# Side-chain changes in a nanobody against pyrimidine dimer DNA glycosylase

A glycine near the end of a helix marks the site that this nanobody covers on its target, pyrimidine dimer DNA glycosylase. Having no side chain, it leaves the backbone exposed among mostly polar and charged neighbours. None of the nanobodies described here has been made or assayed, and all structures and effects on binding are predictions.

Target sequence: MRIWDINPQRLCRNHLLGDHRELHAIWSVLVNGKQGYARHPETLRWKGKLKALYGRHELLVTEMSGRSYRHRSPLAKQQGTGMARQRALVDTPGEQVRILRSKRYQCDV

Starting nanobody (VHH): QLQLVESGGGLVQAGGSLRLSCTASGRPYLAGWFRQGPGKEREFVARIYWSGSTPYYADSVKGRFTISRDNAKNTLYLQMNSLKSEDTAVYYCAARKNNNYVDDDEYSSWGKGTRVTVSS

Backbone model:
């Protein structure tokens, strides 16, 4: 489970849709107190940074719309509190591109 | 809303090439090409951001089609190479002027379409 720090415009279909899905999972944990990945390192990486996470969501949705992928799962902007930027990167963007390319999907990131 | 006018459609033999143009009444934020073949639903072909980011293509056209734009002329292009009979469709230019996602329809402006017929 991971939200990438790669510009959504660069992500292939599978990774773009996956990133959006994982973001919603983490949002539900942090905003609604849902069980599951509450102790996951990626969930903890976004704790206190819902404003940044909301911003990531909007970038993902913009690209999905540009590719004509349908979606109906908006987030409430007012719930996007805390820090406006995610500065705690697990891997550099270049390393993230290498990790994405090593996955089984035949994607150009 | 932007006014979009397509041109460049026509009859072409399979394996041939054709270049579509779309002139916009103002600068788009995001622009793309869609197509609707006989008896089919409209489908996404390609999109480009006017800022100049890497274009994105539907799998069915990757490697054969190239989307581009001319900032000075507010004009969008689709270069279509290695055309197949399956590419026969009405091609629509679509765009949005602003980076504001409010409604379900992200492409708020649409051209009337230009017909491309690929004969065998």
């Amino acid at each position: 489970m991971r939200i990438w720090d790669i510009n959504p415009q660069r992500l292939c279909r599978n990774h773009l849709l996956g990133d959006h899905r994982e973001l919603h999972a983490i949002w539900s944990v942090l905003v609604n107190g849902k069980q599951g990945y509450a102790r996951h390192p990626e969930t903890l990486r976004w704790k206190g940074k819902l404003k940044a996470l909301y911003g990531r969501h909007e970038l993902l949705v913009t690209e999905m719309s540009g590719r004509s992928y349908r979606h109906r799962s908006p987030l409430a902007k007012q719930q996007g509190t805390g820090m406006a930027r995610q500065r705690a990167l697990v891997d550099t963007p270049g390393e993230q591109v290498r990790i994405l390319r090593s996955k089984r999907y035949q994607c150009d990131v | 809303q932007l006014q979009l006018v397509e041109s460049g459609g026509g009859l072409v033999q399979a394996g041939g090439s054709l270049r579509l143009s779309c002139t916009a009444s103002g600068r788009p934020y995001l622009a793309g090409w869609f197509r609707q073949g006989p008896g089919k639903e409209r489908e996404f072909v390609a999109r480009i951001y006017w800022s100049g980011s890497t274009p994105y293509y539907a799998d069915s056209v990757k490697g054969r089609f190239t989307i581009s734009r001319d900032n000075a002329k507010n004009t969008l292009y689709l270069q279509m190479n290695s055309l197949k009979s399956e590419d026969t469709a009405v091609y629509y230019c679509a765009a949005r002027k602003n980076n504001n996602y409010v409604d379900d329809d992200e492409y708020s402006s649409w051209g009337k379409g230009t017909r491309v017929t690929v004969s065998s």

Residues are numbered sequentially along each chain, without an antibody numbering scheme. In the starting model, binder R47 and Y107 lie against the glycine, target G66, and R47 also forms a salt bridge with target E63. Binder F34 and F44 cover target S68, while binder Y49, S53, Y56 and Y101 meet the surrounding surface. Every mutation is in the binder, and each variant is built from and compared with the template, the best design up to that point.

## 1. Y49W

Y49W scores far below the template. Y49, at the start of the binding loop CDR2, rests against target Q9 and hydrogen bonds to target E63. With tryptophan, no reliable pose is found. The larger ring lacks the hydroxyl and may fit poorly between these two residues.

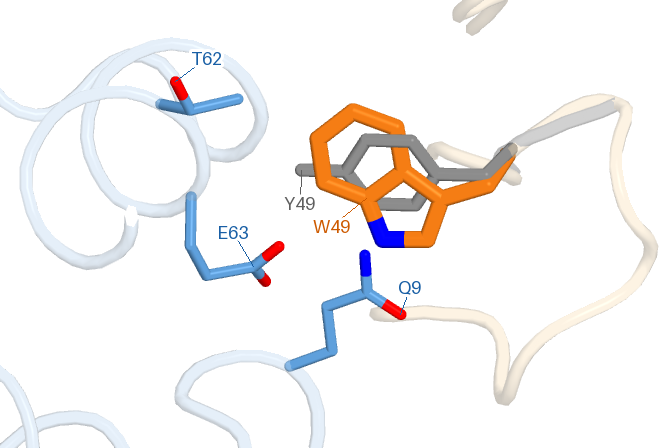
Y49W is laid onto the template's pose, with the old side chain in gray, the new one in orange and target Q9, T62 and E63 in blue. In every panel, a dashed line is a polar contact in that particular model; a bond that most other predictions lack is treated as absent in the text.

## 2. L30W

The L30W variant also scores far below the template. L30, in CDR1, only grazes target G66, and the variant cannot be placed on the target with confidence. A light contact need not mean spare room, and tryptophan may be too bulky here.

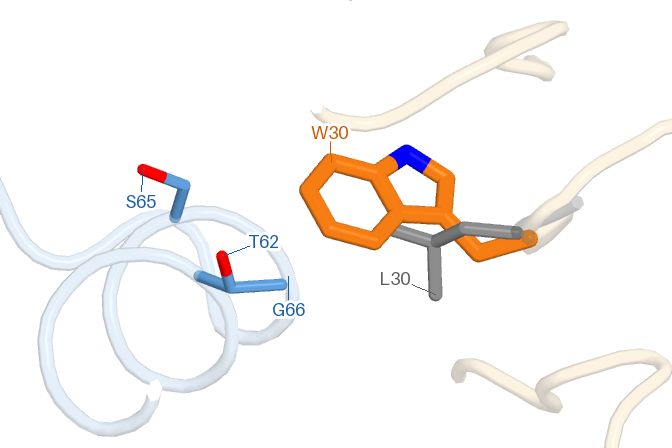
L30W is overlaid on the template's pose beside target T62, S65 and G66.

## 3. Y107N

With Y107N, the design scores below the template. Y107, in CDR3, lays its ring on target G66 and hydrogen bonds to that residue's backbone. Asparagine keeps no stable contact, probably because it is too short. Elsewhere, binder L30 settles against G66, but binder Y56 loses its hydrogen bond to target Y69.

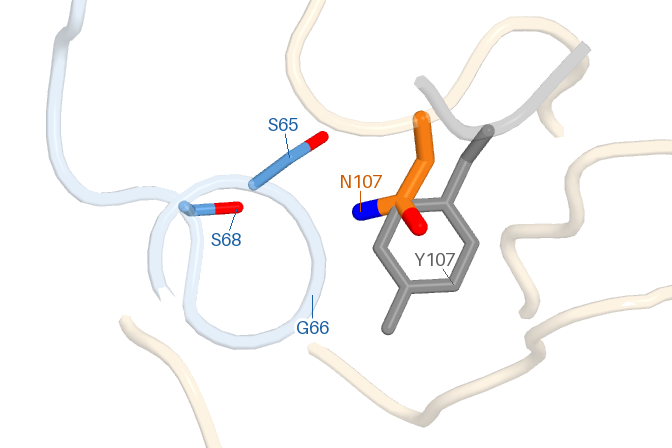
Y107N is shown with target S65, G66 and S68.

## 4. L30I/Y107F

L30I/Y107F scores far below the template. Both positions face target G66, and although both mutations are conservative, the variant has no dependable pose. Phenylalanine lacks the hydroxyl that bonds to the glycine's backbone, while isoleucine branches closer to the main chain than leucine. Either change, or both, could be responsible.

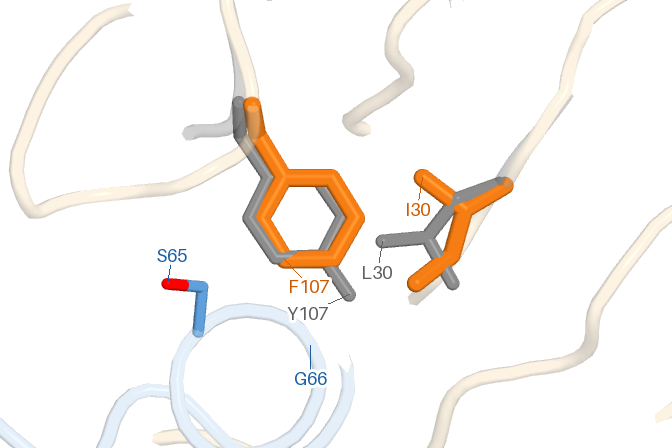
L30I/Y107F is superimposed on the template's pose near target S65 and G66.

## 5. T54Y

T54Y scores above the template and is carried forward. The threonine, in CDR2, has no lasting contact with the target, whereas tyrosine packs against target Q9 and R10. The ring probably supplies both reach and a flat surface for the methylene groups of these long polar side chains.

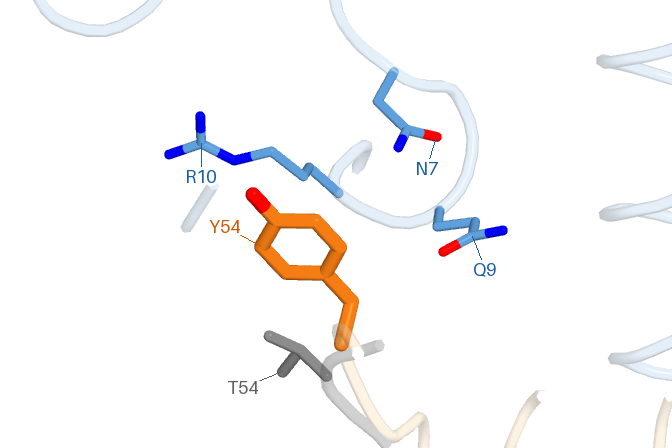
T54Y appears with target N7, Q9 and R10.

## 6. Y101I/Y107K

Y101I/Y107K scores below the new template. There, Y101 of CDR3 lies against target E58 and T62, and isoleucine keeps only the T62 contact. Lysine at binder position 107 loses both the packing and the hydrogen bond at target G66. That loss resembles the one with Y107N, but the two mutations cannot be weighed separately.

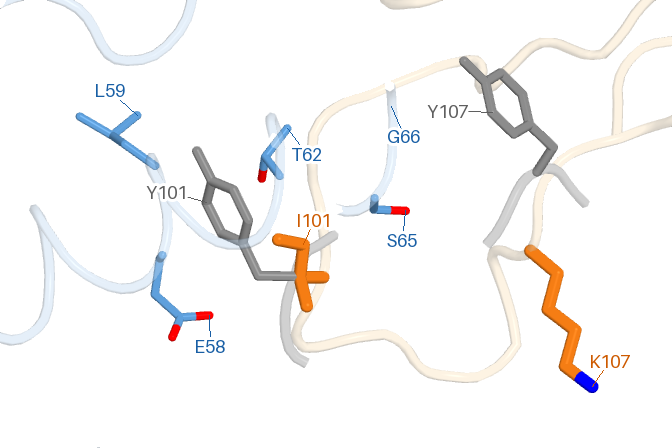
Y101I/Y107K is shown with target E58, L59, T62, S65 and G66.

## 7. Y54N

The Y54N variant scores far below the template. The ring that covers target Q9 and R10 is gone, and no credible pose emerges. Lost packing may be only part of the reason, since the starting design holds a pose with a threonine that makes no regular contact here.

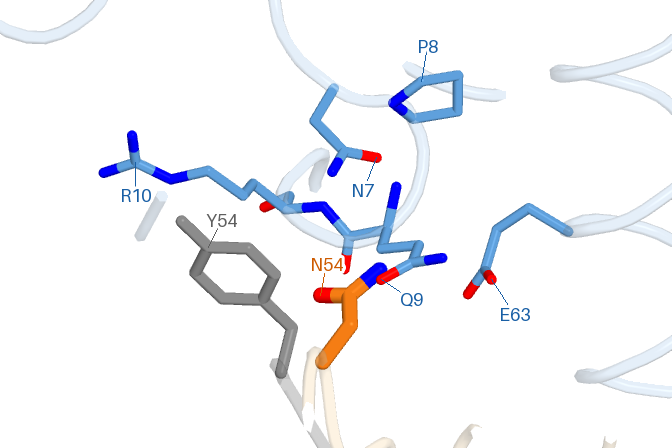
Y54N is laid onto the template's pose near target N7, Q9, R10 and E63.

## 8. V102I/Y107R

Together, V102I/Y107R score below the template. Binder position 102, in CDR3, does not consistently meet the target as either valine or isoleucine. Arginine at 107 gives up the tyrosine's contacts with target G66 and establishes no others. Length alone seems not to replace the ring and hydroxyl, although an indirect effect of V102I remains possible.

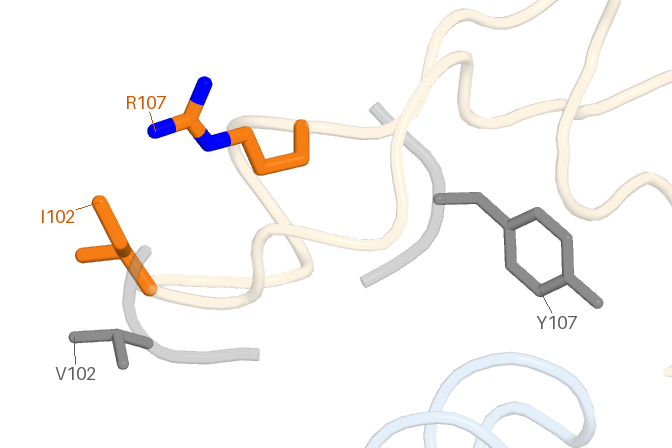
V102I/Y107R is shown with the template laid onto the variant's pose and no target residue near enough to draw.

## 9. Y49N

Y49N scores far below the template. In this template, Y49 touches target Q9 and T62 and hydrogen bonds to target E63, whereas the variant's placement is uncertain. Asparagine can donate a hydrogen bond but probably cannot span the distance. With both a larger and a smaller residue faring badly, the position appears to depend on tyrosine's particular shape.

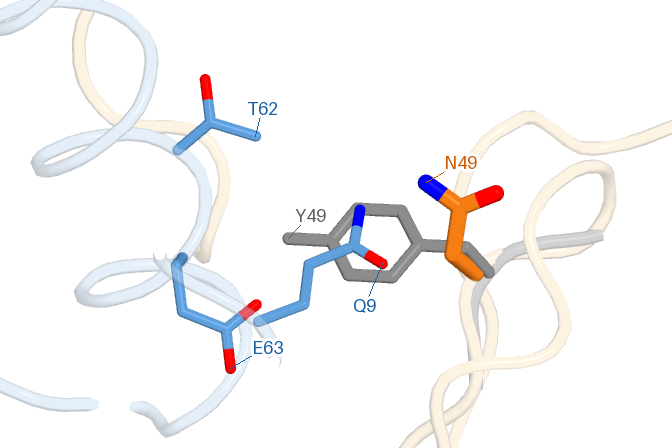
Y49N is overlaid on the template's pose with target Q9, T62 and E63.

## 10. Y54L/Y101H

The double mutation Y54L/Y101H scores below the template. Leucine does not maintain the packing against target Q9 and R10, nor histidine that against target E58 and T62. Both are shorter than tyrosine and may simply fall short of the surface. How the cost divides between them is unknown.

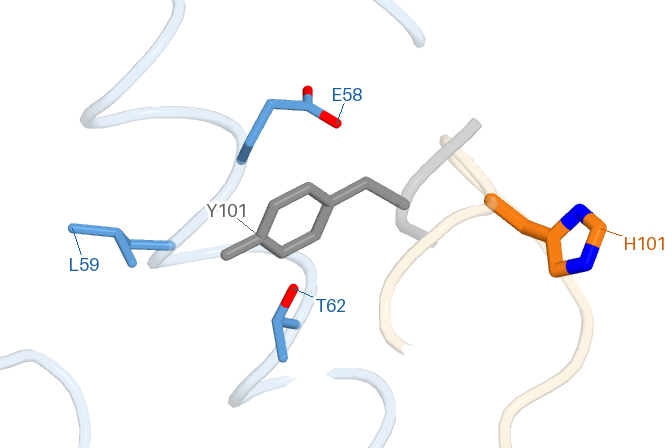
Y101H is shown beside target E58, L59 and T62.

## 11. Y54H/Y56D

Y54H/Y56D scores far below the template. Y54 covers target Q9 and R10, while Y56, just along the chain, leans on target R67 and hydrogen bonds to target Y69. Aspartate might seem a natural partner for the arginine, but the variant yields no trustworthy pose to support such a pairing. Losing two broad tyrosine surfaces at once is a plausible cause.

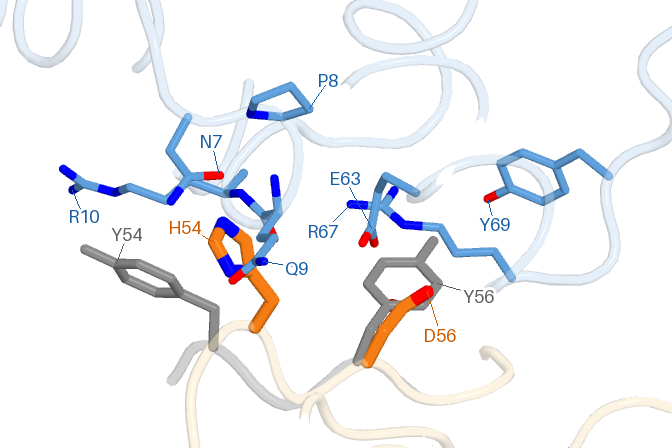
Y54H/Y56D is superimposed on the template's pose, with target residues including Q9, R10, R67 and Y69.

## 12. N99G/E106F

N99G/E106F scores above the template, and both mutations join T54Y in the design. In CDR3, E106 only brushes target S65, whereas phenylalanine spreads across target T62, S65 and G66. A flat ring probably suits this stretch of helix, where side chains are small or absent. Glycine at binder position 99 gives up a faint contact with T62 and may alter the loop's flexibility, so this variant alone cannot assign the gain.

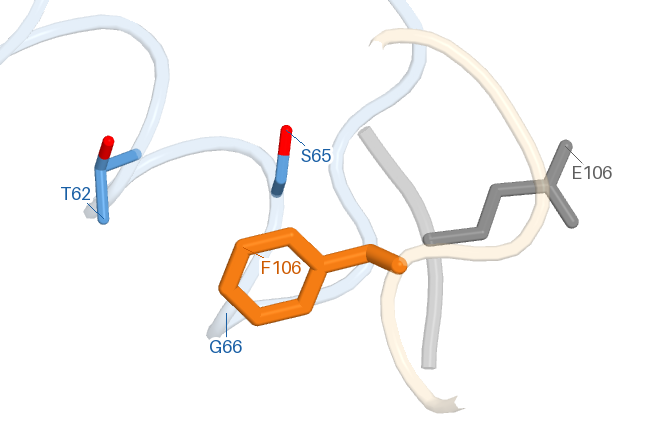
E106F appears with target T62, S65 and G66.

## 13. F106N

With F106N, the design scores below the updated template. Asparagine still meets target S65 but no longer covers T62 or G66 on the same helix. Because binder G99 is unchanged, this comparison isolates position 106 and supports a contribution from the ring itself.

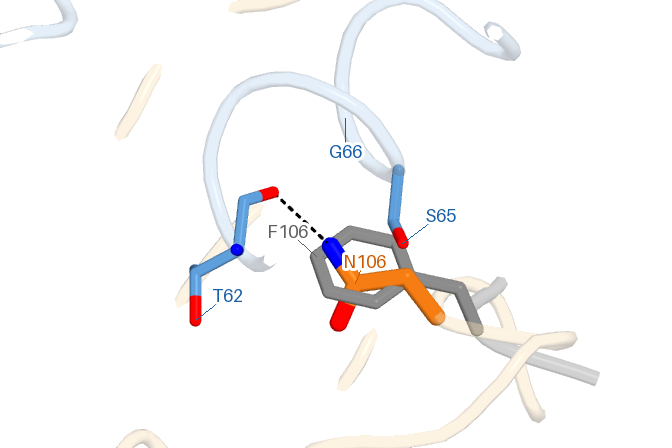
F106N is shown against target T62, S65 and G66.

## 14. Y54N/F106D

Y54N/F106D scores far below the template. Asparagine touches and hydrogen bonds to target Q9 but loses target R10, and aspartate reduces the phenylalanine's broad contact to a glancing one with target S65. The nanobody shifts, and binder F44 comes away from target S68. The new hydrogen bond apparently cannot offset this much lost packing.

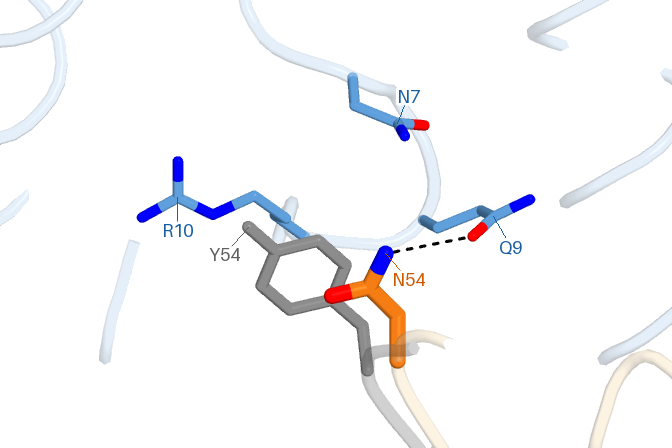
Y54N is shown with target N7, Q9 and R10.

## 15. S51G

S51G scores above the template and is retained. Neither serine nor glycine at this CDR2 position has a persistent contact with the target, so the contacts do not explain the gain. Glycine might let the loop turn with less strain, but this is conjecture.

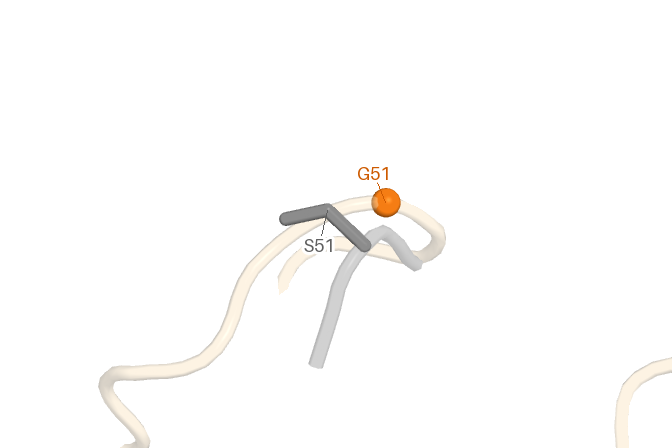
S51G is shown with no target residue close enough to draw.

## 16. Y54T

Y54T, a return to the starting residue, scores below the template. The packing against target Q9 and R10 disappears, and threonine offers no stable replacement. This mirrors variant 5 and indicates that the tyrosine still matters after the intervening changes to CDR2 and CDR3.

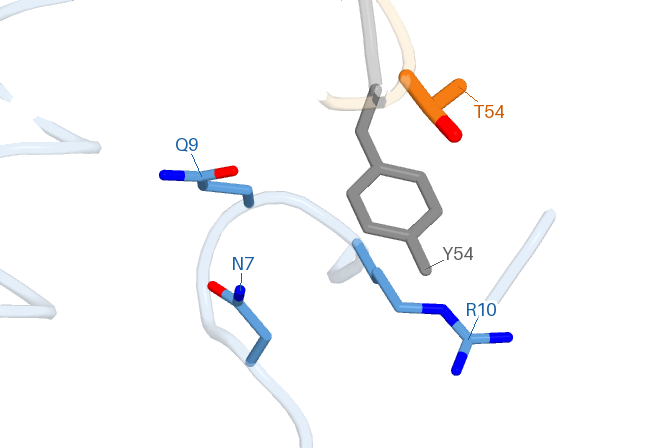
Y54T appears beside target N7, Q9 and R10.

## 17. Y54N/F106Y

The Y54N/F106Y variant scores far below the template. Tyrosine at binder position 106 covers target T62, S65 and G66, as phenylalanine does. Asparagine at 54 again touches and hydrogen bonds to target Q9 while losing target R10. These contacts and variant 7 point to Y54N as the likelier cause, but the effect of F106Y alone is unknown.

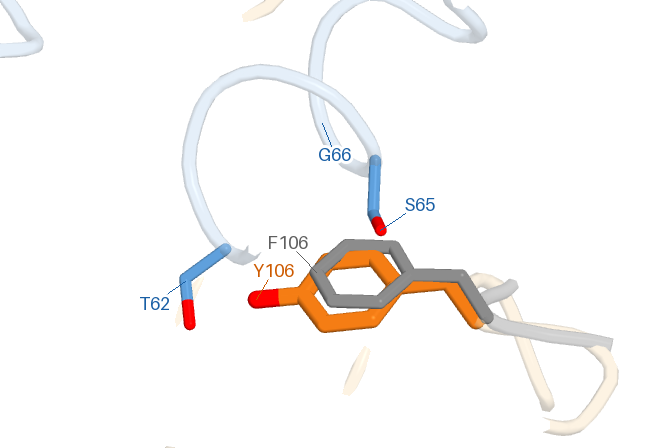
F106Y is shown with target T62, S65 and G66.

## The final design

The best design is variant 15, which carries S51G/T54Y/N99G/E106F and scores far above the starting nanobody.

Final sequence: QLQLVESGGGLVQAGGSLRLSCTASGRPYLAGWFRQGPGKEREFVARIYWGGSYPYYADSVKGRFTISRDNAKNTLYLQMNSLKSEDTAVYYCAARKNGNYVDDDFYSSWGKGTRVTVSS

Its interface is predicted with confidence. Binder Y54 and F106 add packing on two separate stretches of the target, while S53 and Y101 are no longer among the binder's steady contacts. Binder K62 forms a salt bridge with target D108, and binder L30 rests on target G66.

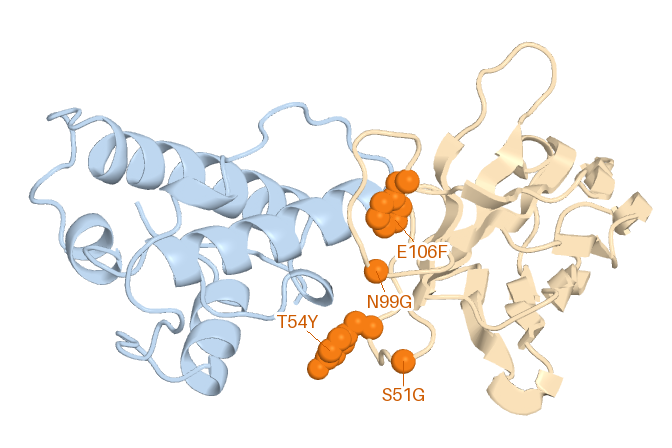
The final complex shows the target in pale blue and the binder in pale orange, with side chains that differ from the start as orange spheres.

## What this target wants from a binder

The predictions favor aromatic side chains laid across this largely polar surface. Tyrosine is preferred where a ring and a hydrogen bond act together: binder position 49 against target Q9 and E63, and binder position 107 against the exposed backbone of target G66. Binder Y56 plays a similar part at target R67 and Y69, although it is changed only in a double mutation. Predicted binding also benefits from tyrosine at binder position 54, spanning target Q9 and R10, and phenylalanine at 106, covering target T62, S65 and G66.

Around these rings, the model keeps binder F34 and F44 on target S68 and the salt bridge from binder R47 to target E63, despite the like charge of target R67 nearby. No variant probes these three binder residues. Glycine is favored at binder position 51 for reasons the contacts do not show, and is carried at 99 without separate evidence of benefit.

The predictions disfavor tryptophan at binder positions 30 and 49, and they disfavor variants that exchange the interface rings for short polar, aliphatic or charged side chains, even when the replacement gains a hydrogen bond.